# Fitting a minibinder to a phosphoglycolate phosphatase

A leucine on a surface helix lies at the heart of this site, with a tyrosine nearby and loops bearing aspartates and histidines around it. The target is phosphoglycolate phosphatase from Acholeplasma, and the binder is a helical protein of 67 residues. All structures and binding outcomes here are computed, with no experiment behind them.

Target sequence: MIRTIIFDLDGTILDTIQDLTNAVNYTLNQFKLPNITSVEAKSFLGYGASYLLNQAKKTSPIHTEDLLKIYIPYMESHNQIESQPYEGIMDLLNELKGKYRLGIVSNKHQEALDMVVDKYFKGYFDVVIGDQVNQPKKPDPYPLLKAIQDLDSSIHETLYIGDTEVDLKTAKNAHVKVVAVTWGFRSLDELKREKPNFIIDEPKQLKDLIKGENACQS

Starting binder: MSLLDQDMSEDPESILVLMEANIESTSKLIERIRRSEGGATEEEIQEFHRLQSEGLWAAIALKEALR

Predicted complex (target, then binder):
């Protein structure tokens, strides 16, 4: 029986593409590098900030670490300008709160993640795990397993919700059932290649999916 | 192929065998790193993370299997 639901943040519950693209472009401009588009940014998101900037600088010889020194502080102060929950997410979370243990697992830096969760989802999540020093990031299963442990839950009682192959691989590596969402940063074809347990097009479908799973396990 | 990639039984004894092997492998890796003058290699860091993830999985799975 599903009792625990854990979400990715960017591209899953919060539409962050414009704030992230703007922060990347601000950083690139400090080094006289060309802008990227939001379409390009979507393709680079999911693996954490170092990967994102390494892709965004393209063939430039500028060290990614130097870009990060600008990007991280800028993102921490500019992550709440254009971002909004996806349509239907708040209704979904209101229905789940108090019935399920809720968590977030993200490759976003912990400090930026905490600020975003405090603004948009205050009081909804019991565990919030971001990128932390000396801890592996997704697709390593560790952050998802840690969230399950901190929620005092179990692997087969947990459903993981994400929008990229990073999330789908994380769940597979943790032996956790995964729902791929189509409204985020990857195409349906990219999601299908990872063979997730479920694919949904709208947040409200998750509620019906959980009821169906729990009815079969009664 | 890691132990997490195998089709493992949720039997408590099978999980305990996994935990014992994981502890032994982790101890051997720590000894290898300590003997190195240059610190841990990239491959050793990745192996350590894999072993830590297996250990965490086993602890969660054992708790579940004993319920």
């Amino acid at each position: 029986m599903i009792r625990t639901i854990i979400f990715d943040l960017d591209g899953t519950i919060l539409d962050t593409i414009q704030d992230l693209t703007n922060a990347v472009n601000y950083t690139l401009n400090q080094f006289k590098l060309p802008n990227i588009t939001s379409v390009e940014a979507k393709s680079f998101l999911g693996y954490g900030a170092s990967y994102l900037l390494n892709q965004a600088k393209k063939t430039s010889p500028i060290h990614t670490e130097d870009l990060l020194k600008i990007y991280i502080p800028y993102m921490e102060s500019h992550n709440q300008i254009e971002s909004q929950p996806y349509e239907g997410i708040m209704d979904l979370l209101n229905e789940l709160k108090g019935k399920y243990r809720l968590g977030i697992v993200s490759n976003k830096h912990q400090e930026a993640l905490d600020m975003v969760v405090d603004k948009y989802f205050k009081g909804y999540f019991d565990v919030v795990i971001g990128d932390q020093v000396n801890q592996p990031k997704k697709p390593d299963p560790y952050p998802l397993l840690k969230a399950i442990q901190d929620l005092d839950s179990s692997i087969h009682e947990t459903l993981y919700i994400g929008d990229t192959e990073v999330d789908l691989k994380t769940a597979k590596n943790a032996h956790v059932k995964v729902v791929a969402v189509t409204w985020g940063f990857r195409s349906l074809d990219e999601l299908k290649r990872e063979k997730p347990n479920f694919i949904i097009d709208e947040p409200k479908q998750l509620k019906d999916l959980i009821k169906g799973e729990n009815a079969c396990q009664s | 192929m890691s132990l997490l990639d195998q089709d493992m039984s949720e039997d408590p004894e099978s999980i305990l065998v996994l935990m014992e092997a994981n502890i032994e492998s982790t101890s051997k890796l720590i000894e290898r790193i300590r003997r190195s003058e240059g610190g841990a290699t990239e491959e050793e860091i990745q192996e350590f993370h894999r072993l830590q993830s297996e250990g965490l999985w086993a602890a969660i799975a054992l708790k579940e299997a004993l319920r």

Residues numbered above 100 belong to the target, and the rest to the binder. Initially, the binder's third helix sets Leu56, Trp57 and Ile60 against target Leu145, while Leu4 in its first helix makes a backbone hydrogen bond to His175. Each mutant is built on and compared with the reference, the best design so far.

## His49Val + Glu64Thr

This mutant is predicted to bind worse. Binder His49 rests on target Pro136, and Glu64 on Ser154 and His156, but the mutant has no reliable pose. Both replacements branch close to the backbone, which may strain the helix.

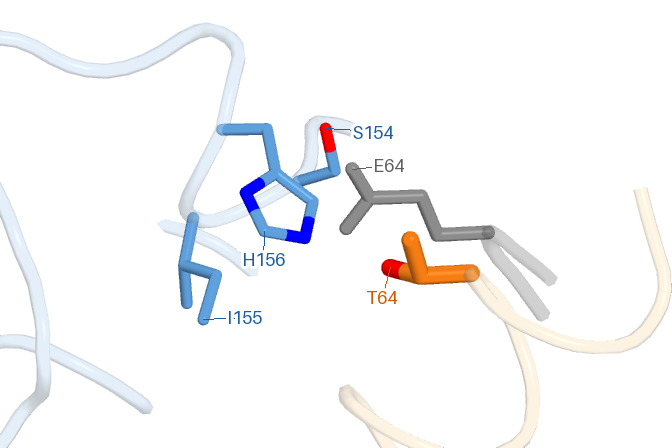
Glu64Thr near Ser154, Ile155 and His156, with the old side chain gray, the new one orange and target residues blue. Only one of the repeated predictions is pictured each time, with dashes for its possible hydrogen bonds; the description keeps to bonds found in a majority of the models.

## Glu10Phe + Ile60Val

Computed binding goes down. Glu10 only grazes His156, whereas Ile60 nestles among Leu145, Ile148, Gln149 and Ile155. Valine may underfill that largely hydrophobic patch, though the model cannot place this mutant with confidence.

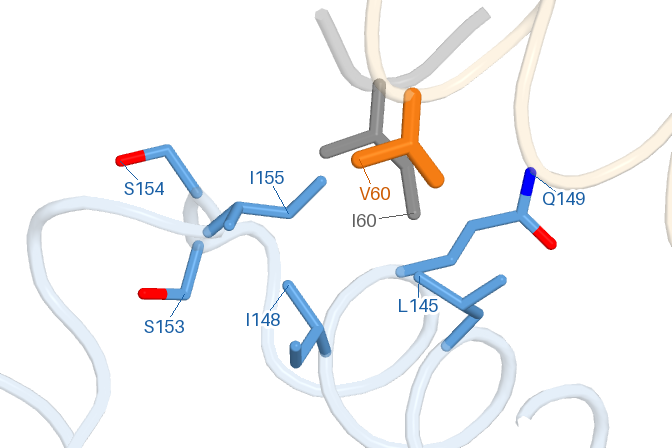
Ile60Val near Leu145, Ile148, Gln149 and Ile155.

## Trp57Tyr + Glu64Asp

The pair ranks better and becomes the reference. Tyr57 keeps tryptophan's contact with Ile155 and trades Leu145 for His175. Asp64 hydrogen-bonds to His156, where glutamate only leaned, so the shorter acid may position its carboxylate better. Either mutation could be responsible.

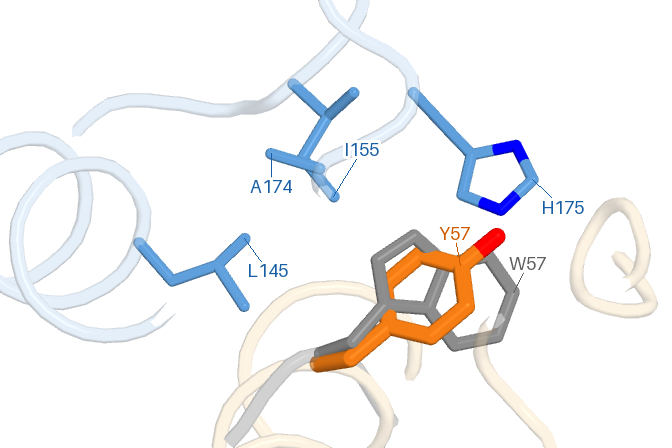
Trp57Tyr near Leu145, Ile155 and His175.

## Asp64Ser + Arg67Ile

These mutations are expected to hurt. Ser64 loses the hydrogen bond to His156 and just brushes Ser154, while Ile67 cannot replace arginine's salt bridge to Glu157. This polar edge probably needs polar partners that can reach it.

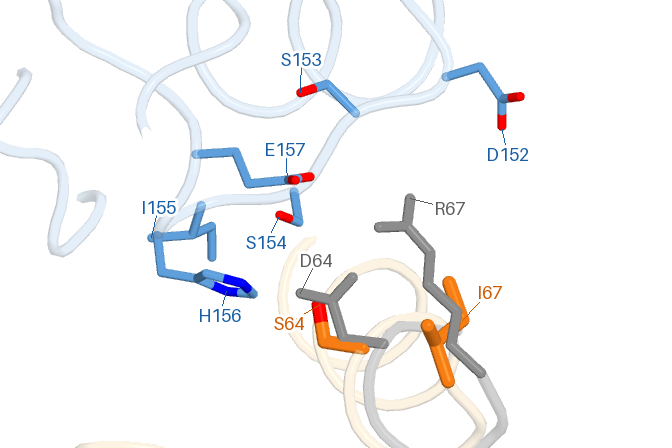
Asp64Ser + Arg67Ile near Ser154, His156 and Glu157.

## Ser53Ala + Ala59Arg

The calculation favors this mutant, making it the new reference. Ala53 gives up serine's hydrogen bond to Asp140 and sits against Tyr142, while Arg59 makes no lasting contact. Alanine's preference for helices and its nonpolar methyl may contribute, even though Asp64 now lies near the similarly charged Glu157.

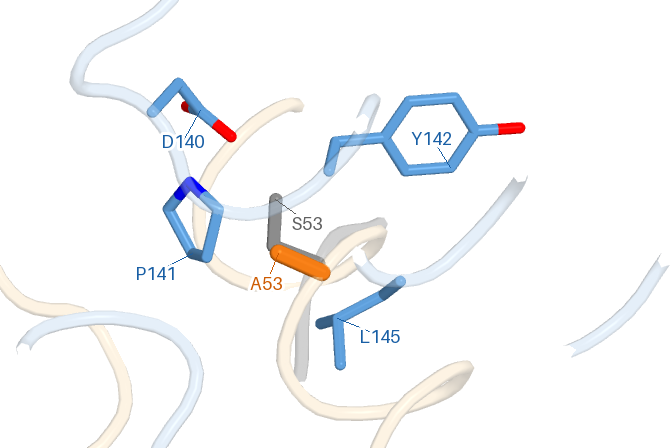
Ser53Ala near Asp140, Pro141 and Tyr142.

## Leu4Phe + Glu44Gln

Computed binding is essentially unchanged, so the reference stays. Phe4 retains the backbone hydrogen bond to His175 and adds packing against Pro141, Leu145 and His175. Position 44 remains off the interface. Extra contact does not guarantee a gain.

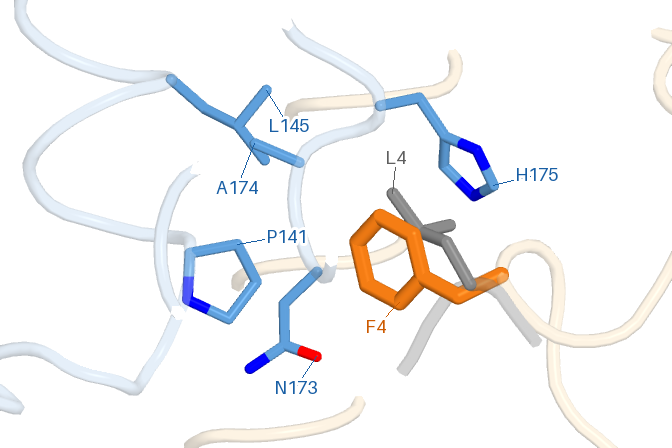
Leu4Phe near Pro141, Leu145 and His175.

## Ser2Asp + Ala53Gly

This mutant ranks far worse. Position 2 has no persistent contact either way. Without alanine's methyl, Gly53 only skims Tyr142 and Leu145, and Leu4's hydrogen bond to His175 also disappears. Glycine plausibly costs both packing and helix stability.

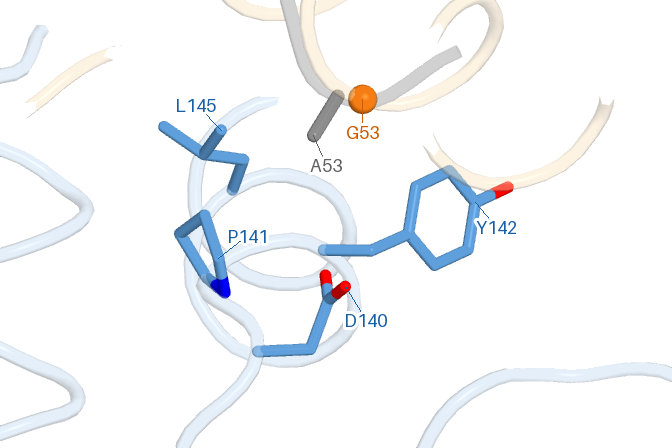
Ala53Gly near Tyr142 and Leu145.

## Leu4Phe + Ile23Arg + Leu56Val

Computed binding falls sharply, and no dependable pose emerges. In the reference, Leu4 bonds to His175 and Leu56 touches Tyr142, Leu145, Lys146 and Gln149. Ile23 does not engage the target, so a charge there might disturb the binder's own fold, but the three effects cannot be separated.

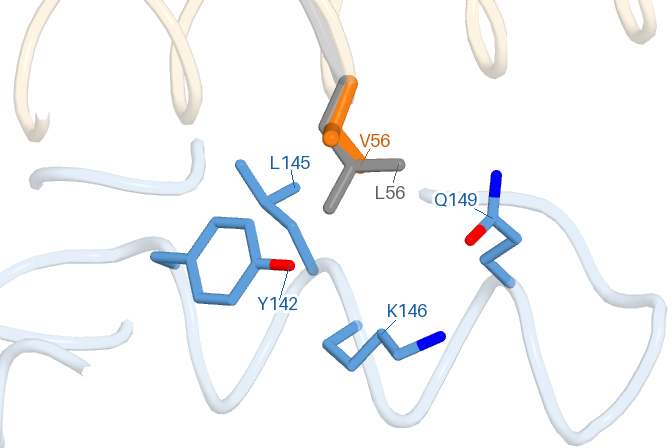
Leu56Val, laid onto the earlier pose, near Tyr142, Leu145, Lys146 and Gln149.

## Ala53Pro + Tyr57Asn

The calculation strongly disfavors this pair. Ala53 normally meets Tyr142, and Tyr57 covers Leu145, Ile155 and His175. Proline disrupts helices and asparagine offers little hydrophobic surface, either of which could explain why the mutant finds no convincing pose.

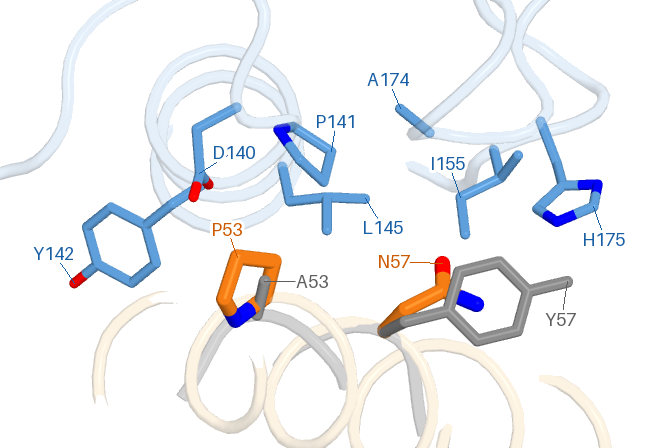
Tyr57Asn + Ala53Pro, laid onto the earlier pose, near Tyr142, Leu145, Ile155 and His175.

## Leu4Phe + Asp7Phe

This mutant is predicted to bind far better and takes over as the reference. The pose shifts: Phe4 packs against Leu145, Ala174 and His175 in place of the backbone hydrogen bond, Asp5 hydrogen-bonds to His175, and Met8 settles onto Ile155 and His175. Meanwhile His49 leaves Pro136, Gln52 leaves Tyr142, and Tyr57 leaves Ile155.

Leu4Phe brought no gain alongside Glu44Gln, which points to Phe7 or the combination. Position 7 has no stable target contact before or after, so it may act by reseating the first helix.

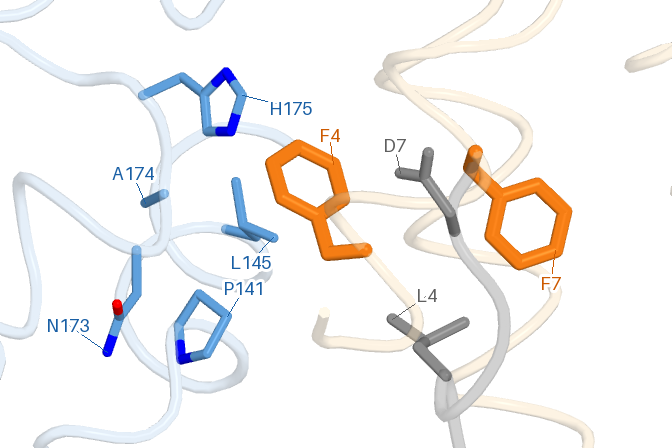
Leu4Phe + Asp7Phe near Leu145, Ala174 and His175, with the old binder laid onto the new pose.

## Met8Gln + Lys63Ser

Computed binding drops steeply. Gln8 abandons methionine's place on Ile155 and His175. Ser63 loses lysine's hydrogen bond to the Ser153 backbone and its contact with Ser154. Glutamine is probably too polar for the first job, and serine too short for the second.

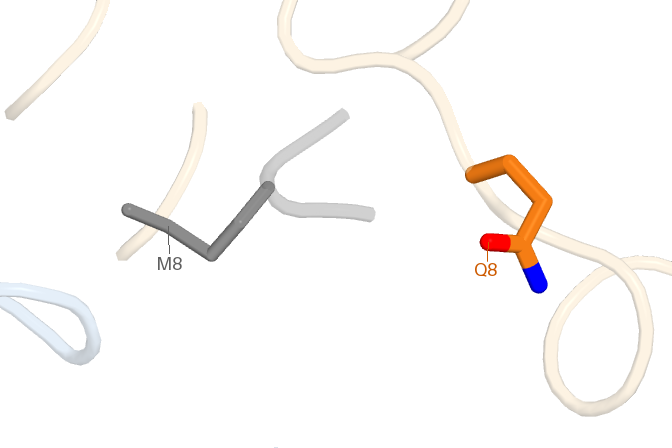
Met8Gln, with the old binder laid onto the new pose and no target residue close enough to draw.

## Phe4Met + Ala53Lys + Arg59Ala

The trio ranks about level, leaving the reference in place. Met4 keeps only Leu145 from phenylalanine's contacts, Ala59 loses arginine's hydrogen bond to Gln149, and Asp64 stops packing on His156. In return, Lys53 forms a salt bridge with Asp140 while still touching Tyr142, and Tyr57 gains contact with Pro141 and a hydrogen bond to the Tyr142 backbone. Gains and losses seem to cancel.

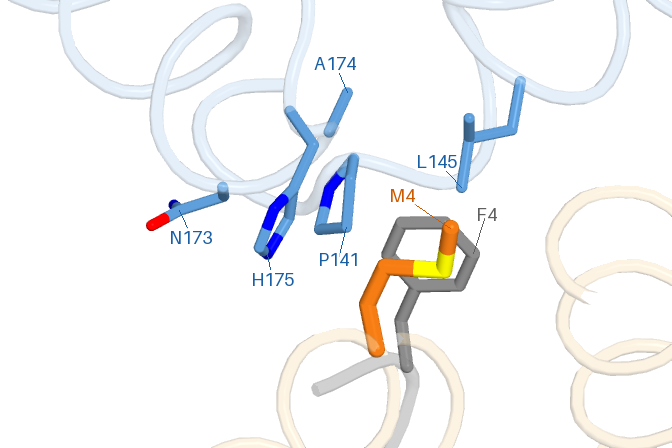
Phe4Met near Leu145, Ala174 and His175.

## Pro12Ala + Leu56Val + Ala58Leu

These mutations are expected to help, and all three enter the reference. Val56 touches the same residues as leucine, while positions 12 and 58 remain off the interface. Arg59 gains packing on Gln149 and Ile60 on Ile148, although Asp64 loses its packing on His156. A smaller residue at 56 may let its neighbors settle closer, or the other mutations may steady the fold. Valine here evidently need not cause the collapse seen alongside Ile23Arg.

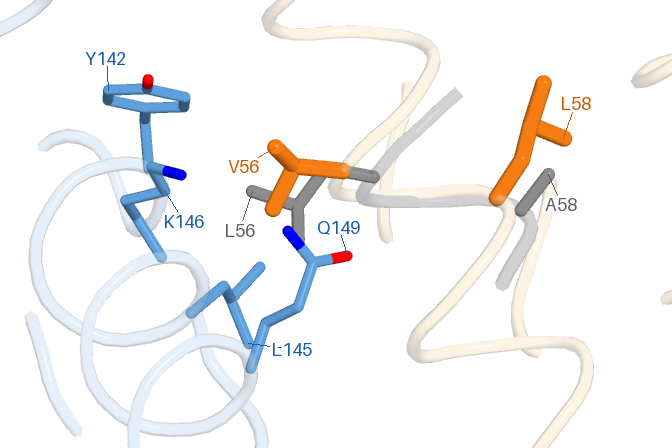
Leu56Val + Ala58Leu, shown with Tyr142, Leu145, Lys146 and Gln149.

## Gln46Glu + Val56Leu

The mutant ranks worse. Position 46 grazes Asn134 either way, and Leu56 keeps valine's partners. However, Arg59 stops packing on Gln149, and Ile60 loses Ile148 and Gln149. This fits the idea that leucine props the helix away, although the new charge at 46 could also matter.

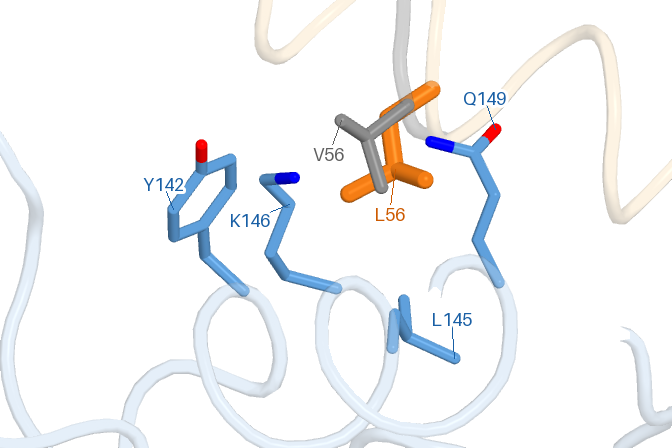
Val56Leu near Tyr142, Leu145, Lys146 and Gln149.

## Asp5Met + Met8Phe + Asp64Thr

This combination is predicted to bind much worse. Met5 loses aspartate's hydrogen bond to His175, and Thr64 touches His156 without bonding to it. Phe8 keeps methionine's partners, but packing is lost between Phe4 and His175, Arg59 and Gln149, and Ile60 and Ile148. Phe4 does gain Pro141, and His49 bonds to Gln135, apparently too little to compensate.

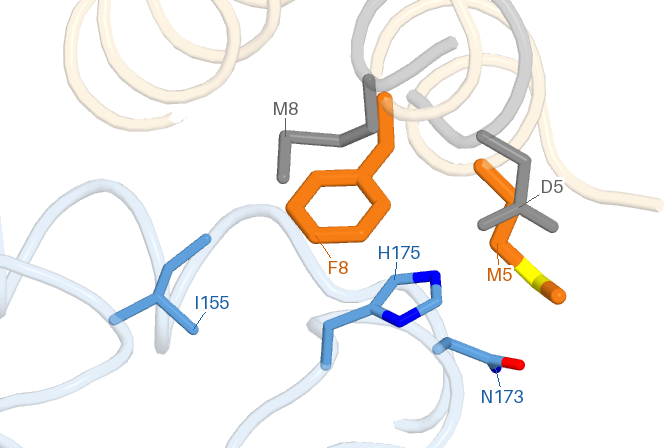
Met8Phe + Asp5Met near Ile155, Asn173 and His175.

## His49Gln + Lys63Glu

The calculation disfavors this pair. Gln49 rests on Asn134 just as histidine does. Glu63, however, forfeits lysine's salt bridge to Asp152, its hydrogen bond to the Ser153 backbone and its contact with Ser154. Met8 also slips off Ile155, and Ile60 off Ile148 and Gln149. Charge reversal beside an acidic residue is the likelier cause.

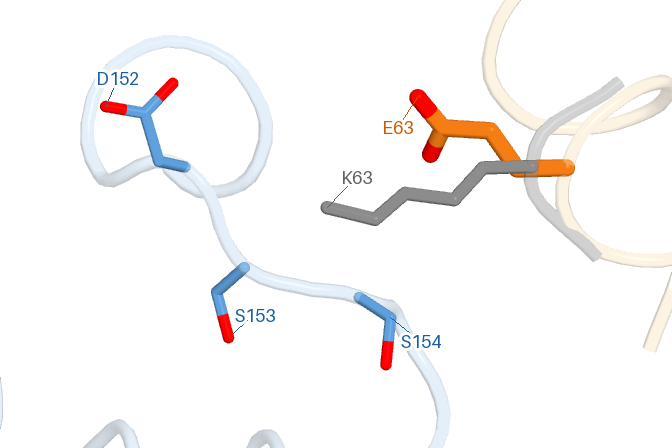
Lys63Glu near Asp152, Ser153 and Ser154.

## What this target wants

The best design carries Leu4Phe + Asp7Phe + Pro12Ala + Ser53Ala + Leu56Val + Trp57Tyr + Ala58Leu + Ala59Arg + Glu64Asp. It is predicted to bind far better than the start, with a confidently modelled interface.

Final binder: MSLFDQFMSEDAESILVLMEANIESTSKLIERIRRSEGGATEEEIQEFHRLQAEGVYLRIALKDALR

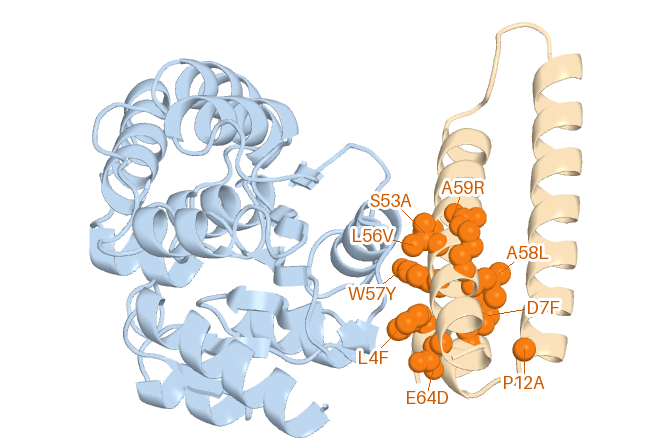
The final complex, with the target pale blue, the binder pale orange and side chains that differ from the start as orange spheres.

The predictions favor a hydrophobic center, with binder Phe4, Val56, Tyr57 and Ile60 around target Leu145, and Met8 on Ile155 and His175. Alanine suits position 53 against Tyr142, though lysine appears tolerated. Phe7 seems to help indirectly.

At the rim, they favor matched polar groups: Asp5 for His175, Tyr57's hydrogen bond to Asp140, Arg59 for Gln149, Lys63 for Asp152 and the Ser153 backbone, and Asp64 and Arg67 for His156.

Because the mutations came in groups, the warnings are inferences. The predictions argue against glycine or proline at 53, polar amides at 8 or 57, a smaller side chain at 60, a short or acidic one at 63, and giving up the aspartates at 5 and 64.